# Side-chain replacements in a nanobody against a Eubacteriales serine kinase

Our target is a serine kinase from Eubacteriales, or possibly one domain of it: MITKTISLNTIVDVKEFVNIVARYDFEVDLVSGRYHIDGKSIMGIFSLDLSKPIKMEIHSDDCDAFLKEIQRFIVE

Our starting nanobody is: QLQLVESGGGLVQAGGSLRLSCTASGSTIVMGWFRQGPGKEREFVAVINNDTGRTYYVDSVKGRFTISRDNAKNTLYLQMNSLKSEDTAVYYCAAVSYSNGYRTYWGKGTRVTVSS

Residues are numbered sequentially along each chain, without an antibody scheme. Every structure and outcome here is a computed view of the interface, and none is a laboratory measurement.

Let's begin with the site. The target's helices present hydrophobic Ile11, Ile42, Met43 and Phe46, along with Ser47. Its strands contribute Asp29 and the stretch from Tyr35 to Asp38, and its loops add Ser41, Asp49 and Leu50. We compare each variant with its parent, the best design so far.

## Thr52Ser

Replacing binder Thr52 with serine makes no appreciable predicted difference, so the parent stays. Threonine rests against target Asp49, while serine, a methyl group smaller, finds no lasting partner. That contact seems to contribute little.

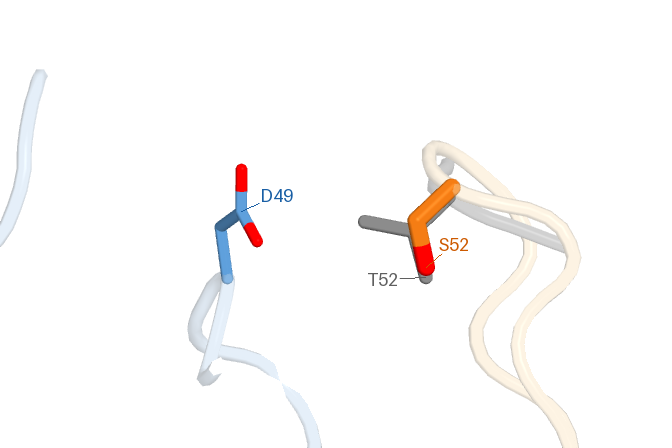
Thr52Ser beside target Asp49, with the old side chain gray, the new one orange and the target blue. The close-ups each come from a single predicted structure, whose polar contacts are dashed; only those that persist from model to model count as bonds in the text.

## Tyr102Arg

Tyr102Arg outperforms in silico and becomes the parent. The tyrosine lies against target Tyr35 and Ile37, whereas arginine forms a salt bridge with target Asp29 and leans on Asp38. A long, positively charged side chain plausibly suits these acidic strand residues better than a ring does.

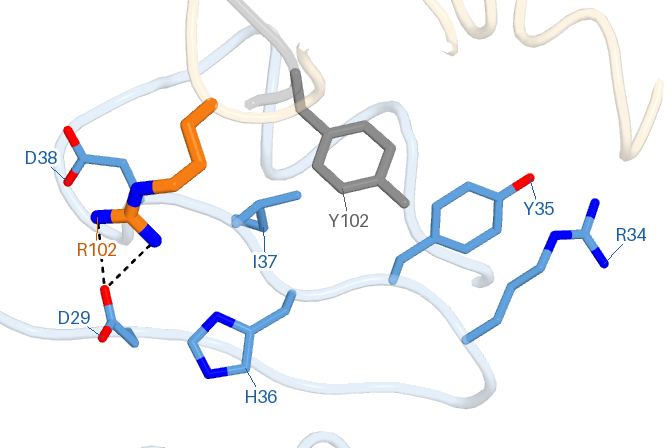
Tyr102Arg with target Asp29 and Arg34 through Asp38.

## Ala94Lys

The predicted effect of Ala94Lys is strongly negative. Binder Ala94 sits against target Met43, and with lysine there is no reliable arrangement to inspect. Probably this snug, hydrophobic spot cannot accommodate a long, charged side chain.

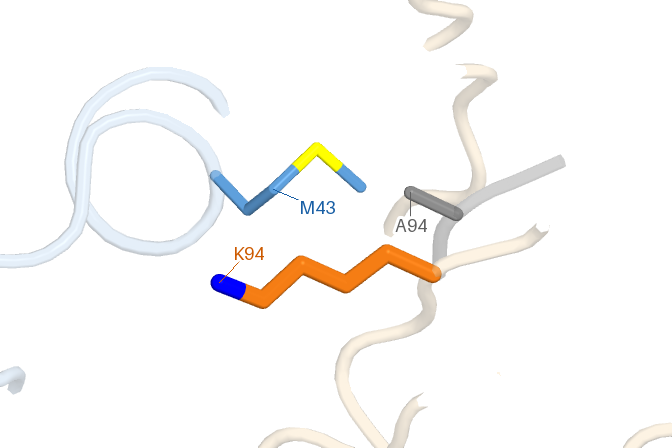
Ala94Lys with target Met43.

## Asn100Tyr

Asn100Tyr underperforms in silico. Neither asparagine nor tyrosine holds a steady contact with the target, so the contacts leave this result unexplained.

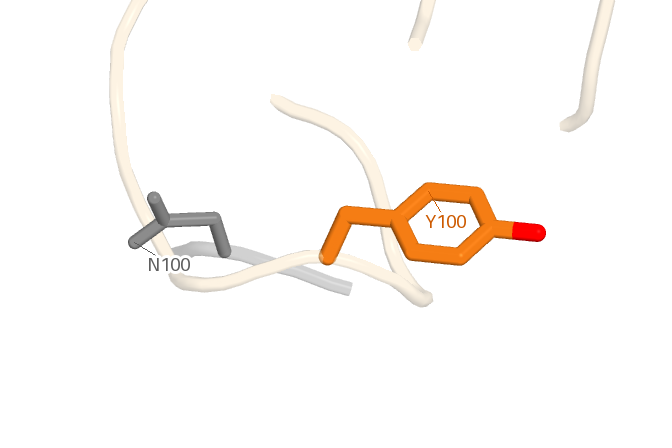
Asn100Tyr, with no target residue near enough to draw.

## Thr104Asp

Thr104Asp is predicted to destabilize the complex. Both residues hydrogen-bond to target Ser41 and touch Met43, and aspartate also presses against Ser41. Elsewhere, binder Val30 loses target Ser47, and binder Thr52 loses target Asp49. One likely cost is placing a negative charge beside the greasy methionine.

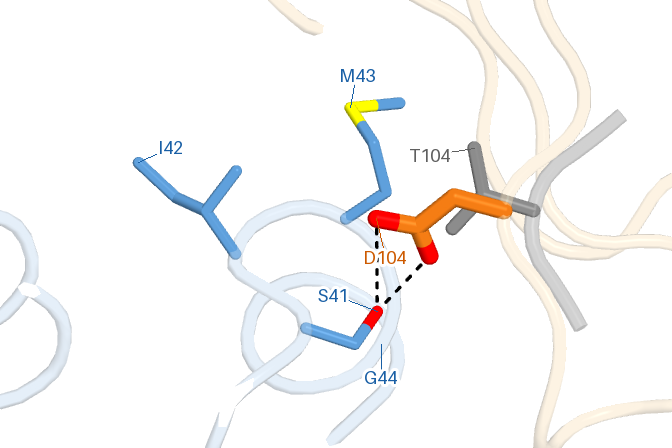
Thr104Asp with target Ser41 through Gly44.

## Arg102Asn

With Arg102Asn, the nanobody is predicted to bind more weakly. Asparagine hydrogen-bonds to the backbone of target Asp38 but gives up the salt bridge to target Asp29. A short, neutral side chain apparently cannot make up for arginine's reach and charge.

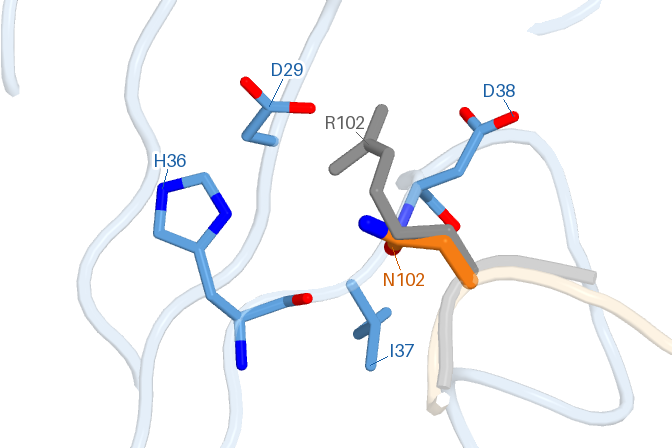
Arg102Asn with target Asp29, His36, Ile37 and Asp38.

## Gly101Trp

Gly101Trp comes out about level in silico, and we keep the parent. Glycine only grazes target Ile37, while tryptophan settles against target Arg34 and Tyr35. Meanwhile, binder Asp51 loses its salt bridge to target Arg34, so gain and loss may cancel.

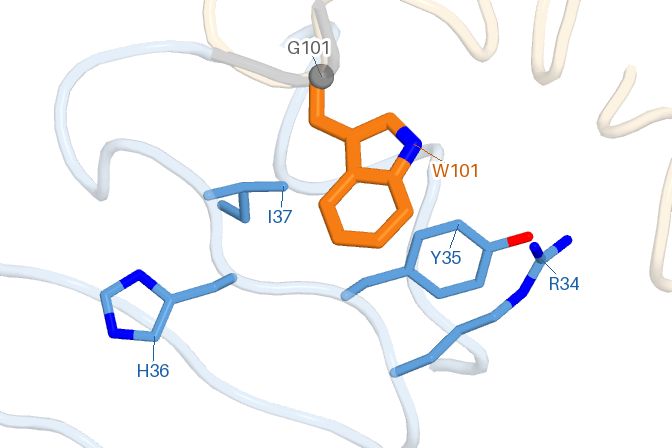
Gly101Trp with target Arg34 through Ile37.

## Val47Ile

For Val47Ile, the predicted effect is negative. Either side chain meets target Met43 and Phe46, but with isoleucine, binder Phe44 loses its contact with target Phe46. The extra carbon may crowd a hydrophobic cluster that already fits closely.

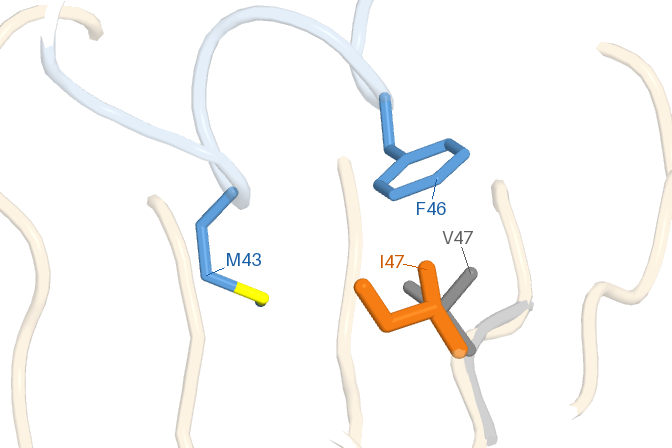
Val47Ile with target Met43 and Phe46.

## Tyr56His

Tyr56His underperforms in silico by a wide margin. Both rings lie against target Phe46, so the contacts alone do not explain the drop. Histidine is smaller and more polar, which may make it a poor partner for this hydrophobic surface.

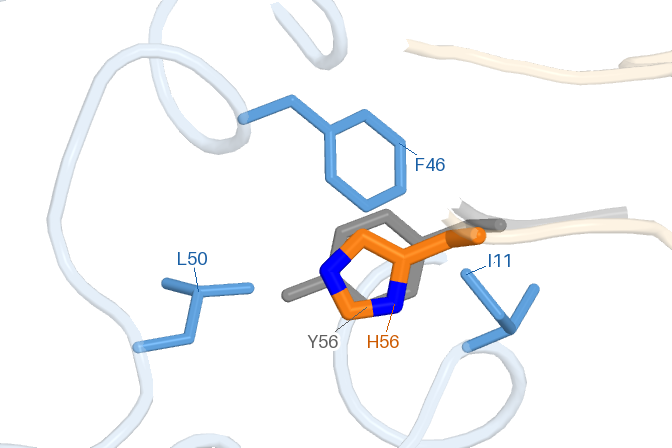
Tyr56His with target Ile11, Phe46 and Leu50.

## Ala95Ile

Ala95Ile is predicted to bind more weakly than the parent. Both residues merely brush target Met43, and the changes appear elsewhere. Binder Arg102 gains target Ile37, but binder Ile29 loses target Tyr35, and binder Asp51 loses its bonds to target Arg34 and Tyr35. The added bulk may shift the binder's loops, though we cannot tell which change is costly.

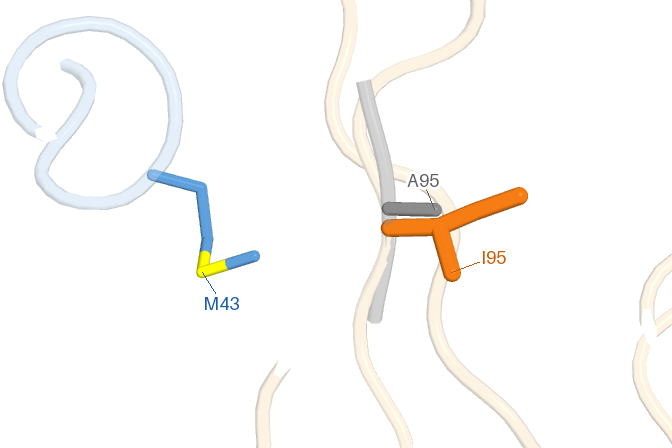
Ala95Ile with target Met43.

## Tyr56Phe

Tyr56Phe leaves the prediction essentially unchanged, so tyrosine stays. Phenylalanine keeps the contact with target Phe46 and also reaches Leu50. This suggests that the hydroxyl is dispensable and the hydrophobic ring does the work.

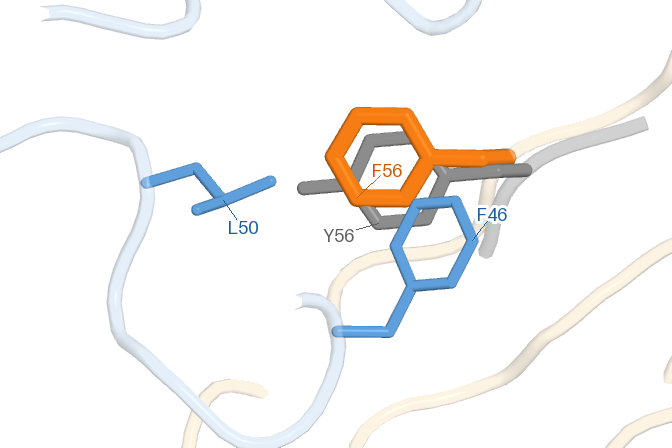
Tyr56Phe with target Phe46 and Leu50.

## Gly101Arg

Gly101Arg is predicted to stabilize the complex, and we carry it forward alongside Tyr102Arg. Where glycine hardly reaches target Ile37, arginine lies along both Tyr35 and Ile37. The gain comes even though binder Ile29 loses target Tyr35, and binder Asp51 loses its bonds to target Arg34 and Tyr35.

Notice that this arginine makes no salt bridge. Its long, flexible side chain may simply fit the strand well, since tryptophan's bulk brings no comparable benefit.

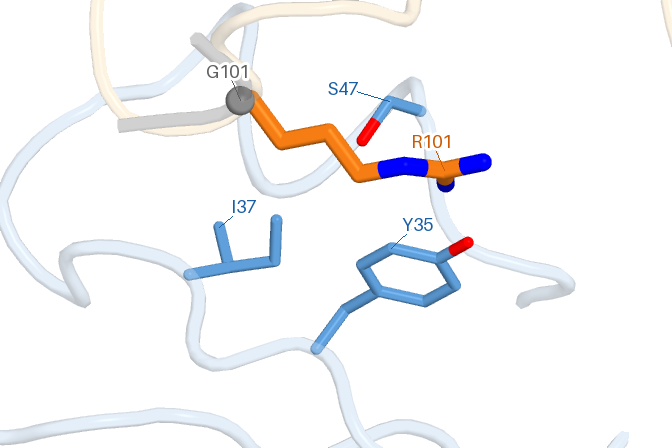
Gly101Arg with target Tyr35, Ile37 and Ser47.

## Thr104Asp again

On the new parent, Thr104Asp has a strongly negative predicted effect. The hydrogen bond to target Ser41 and the contact with Met43 persist, and binder Arg54 even gains a hydrogen bond and packing with target Ser51. Those contacts do not account for the loss, so charge beside the methionine is again our suspect.

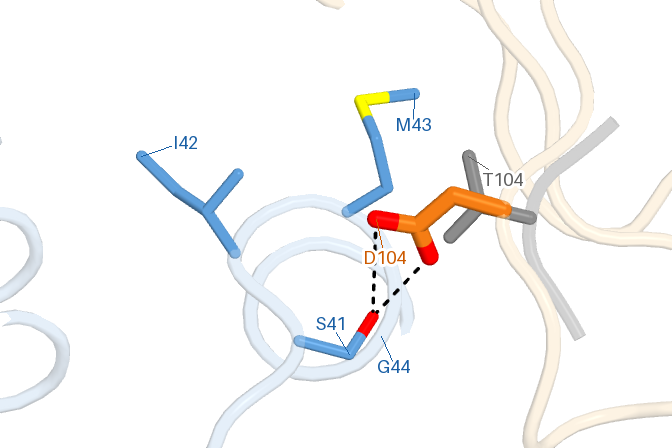
Thr104Asp with target Ser41, Ile42, Met43 and Gly44.

## Asn100Tyr again

Asn100Tyr underperforms in silico on this parent too. Asparagine has no steady partner, and tyrosine only skims target Arg34, Tyr35 and His36. Binder Arg101 comes away from target Tyr35 and Ile37, while binder Arg102 trades its salt bridge with target Asp29 for contact with Ile37. The ring may disturb the loop's shape, although these particular losses cannot explain the earlier result.

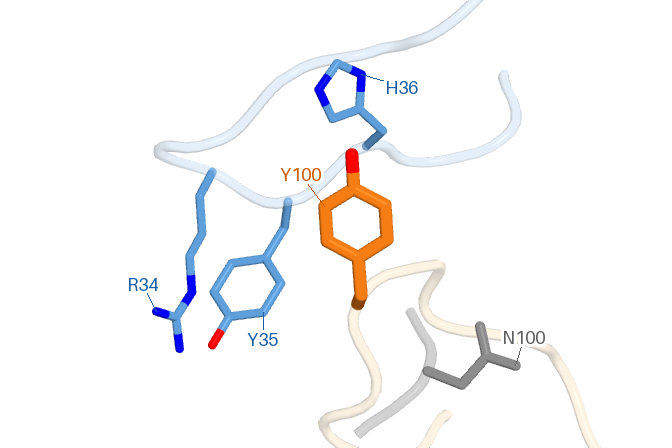
Asn100Tyr with target Arg34, Tyr35 and His36, the old binder overlaid on the new pose.

## Ile29Val

The predicted effect of Ile29Val is about neutral, and the parent stands. Both side chains touch target Ser47, so isoleucine's extra carbon appears unnecessary here.

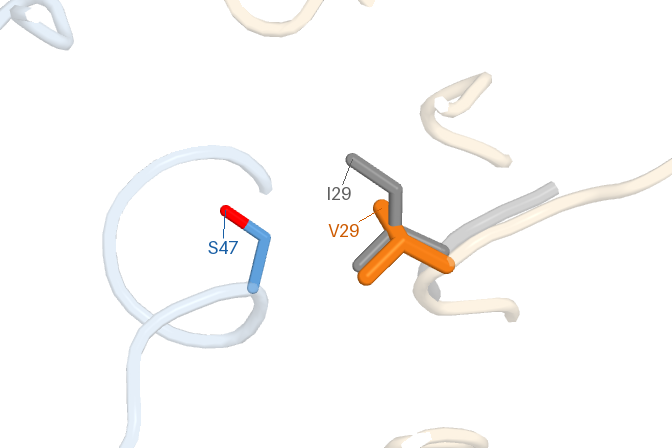
Ile29Val with target Ser47.

## Arg102Leu

Arg102Leu is predicted to bind far more weakly. Leucine rests on target Tyr35, giving up arginine's salt bridge to Asp29, hydrogen bond to the His36 backbone and contact with Asp38. Binder Ile29 regains target Tyr35, but binder Arg101 loses target Tyr35 and Ile37. We can infer that binder Arg102 both anchors the loop and helps position its neighbor.

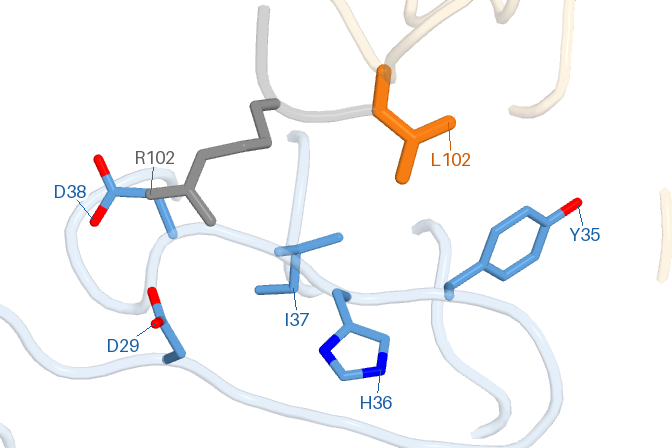
Arg102Leu with target Asp29 and Tyr35 through Asp38.

## Tyr56Val

Tyr56Val is predicted to destabilize the complex. Like tyrosine, valine touches target Ile11 and Phe46, but binder Thr52 loses target Asp49. Since that contact seems dispensable in Thr52Ser, the likelier cause is that valine covers less hydrophobic surface than the ring.

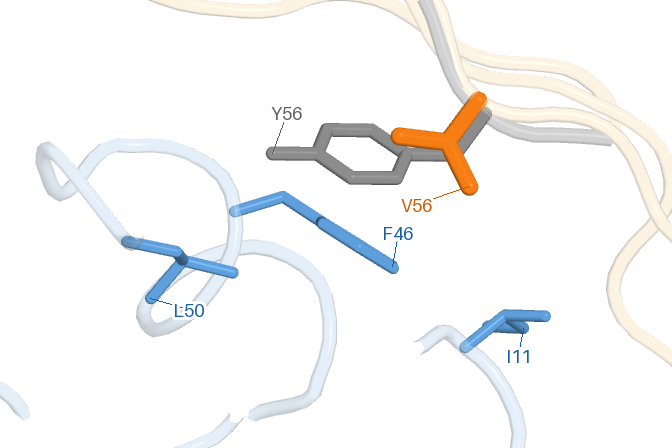
Tyr56Val with target Ile11, Phe46 and Leu50.

## The resulting design

The best design overall is Gly101Arg/Tyr102Arg: QLQLVESGGGLVQAGGSLRLSCTASGSTIVMGWFRQGPGKEREFVAVINNDTGRTYYVDSVKGRFTISRDNAKNTLYLQMNSLKSEDTAVYYCAAVSYSNRRRTYWGKGTRVTVSS

It far outperforms the starting nanobody in silico, although confidence in its predicted interface is only moderate.

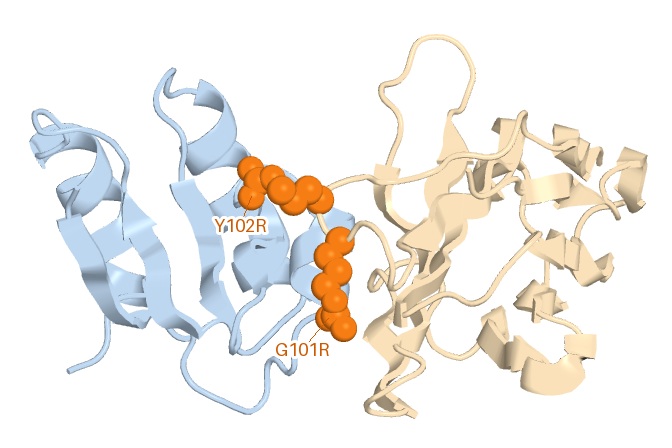
The whole complex, with the target pale blue, the binder pale orange and the Gly101Arg/Tyr102Arg side chains as orange spheres.

## What this target wants from a binder

The predictions favor a close hydrophobic fit around target Met43 and Phe46, supplied by binder Val30, Phe34, Phe44, Val47, Tyr56, Ala94 and Val96. Binder position 56 does best with a large hydrophobic ring, either tyrosine or phenylalanine. At the rim, binder Asn49, which no variant tests, hydrogen-bonds to the backbone of target Phe46 and Ser47, and the binder's neutral Thr104 hydrogen-bonds to target Ser41.

Along the strands, the predictions favor arginines with different jobs. Binder Arg102 pairs with target Asp29 and outperforms tyrosine, asparagine and leucine, while binder Arg101 covers target Tyr35 and Ile37. Binder positions 29 and 52 tolerate slight trimming.

Finally, the predictions argue against charge near target Met43, whether lysine at binder position 94 or aspartate at 104. They also disfavor extra bulk at binder positions 47, 95 and 100, and histidine or valine at 56.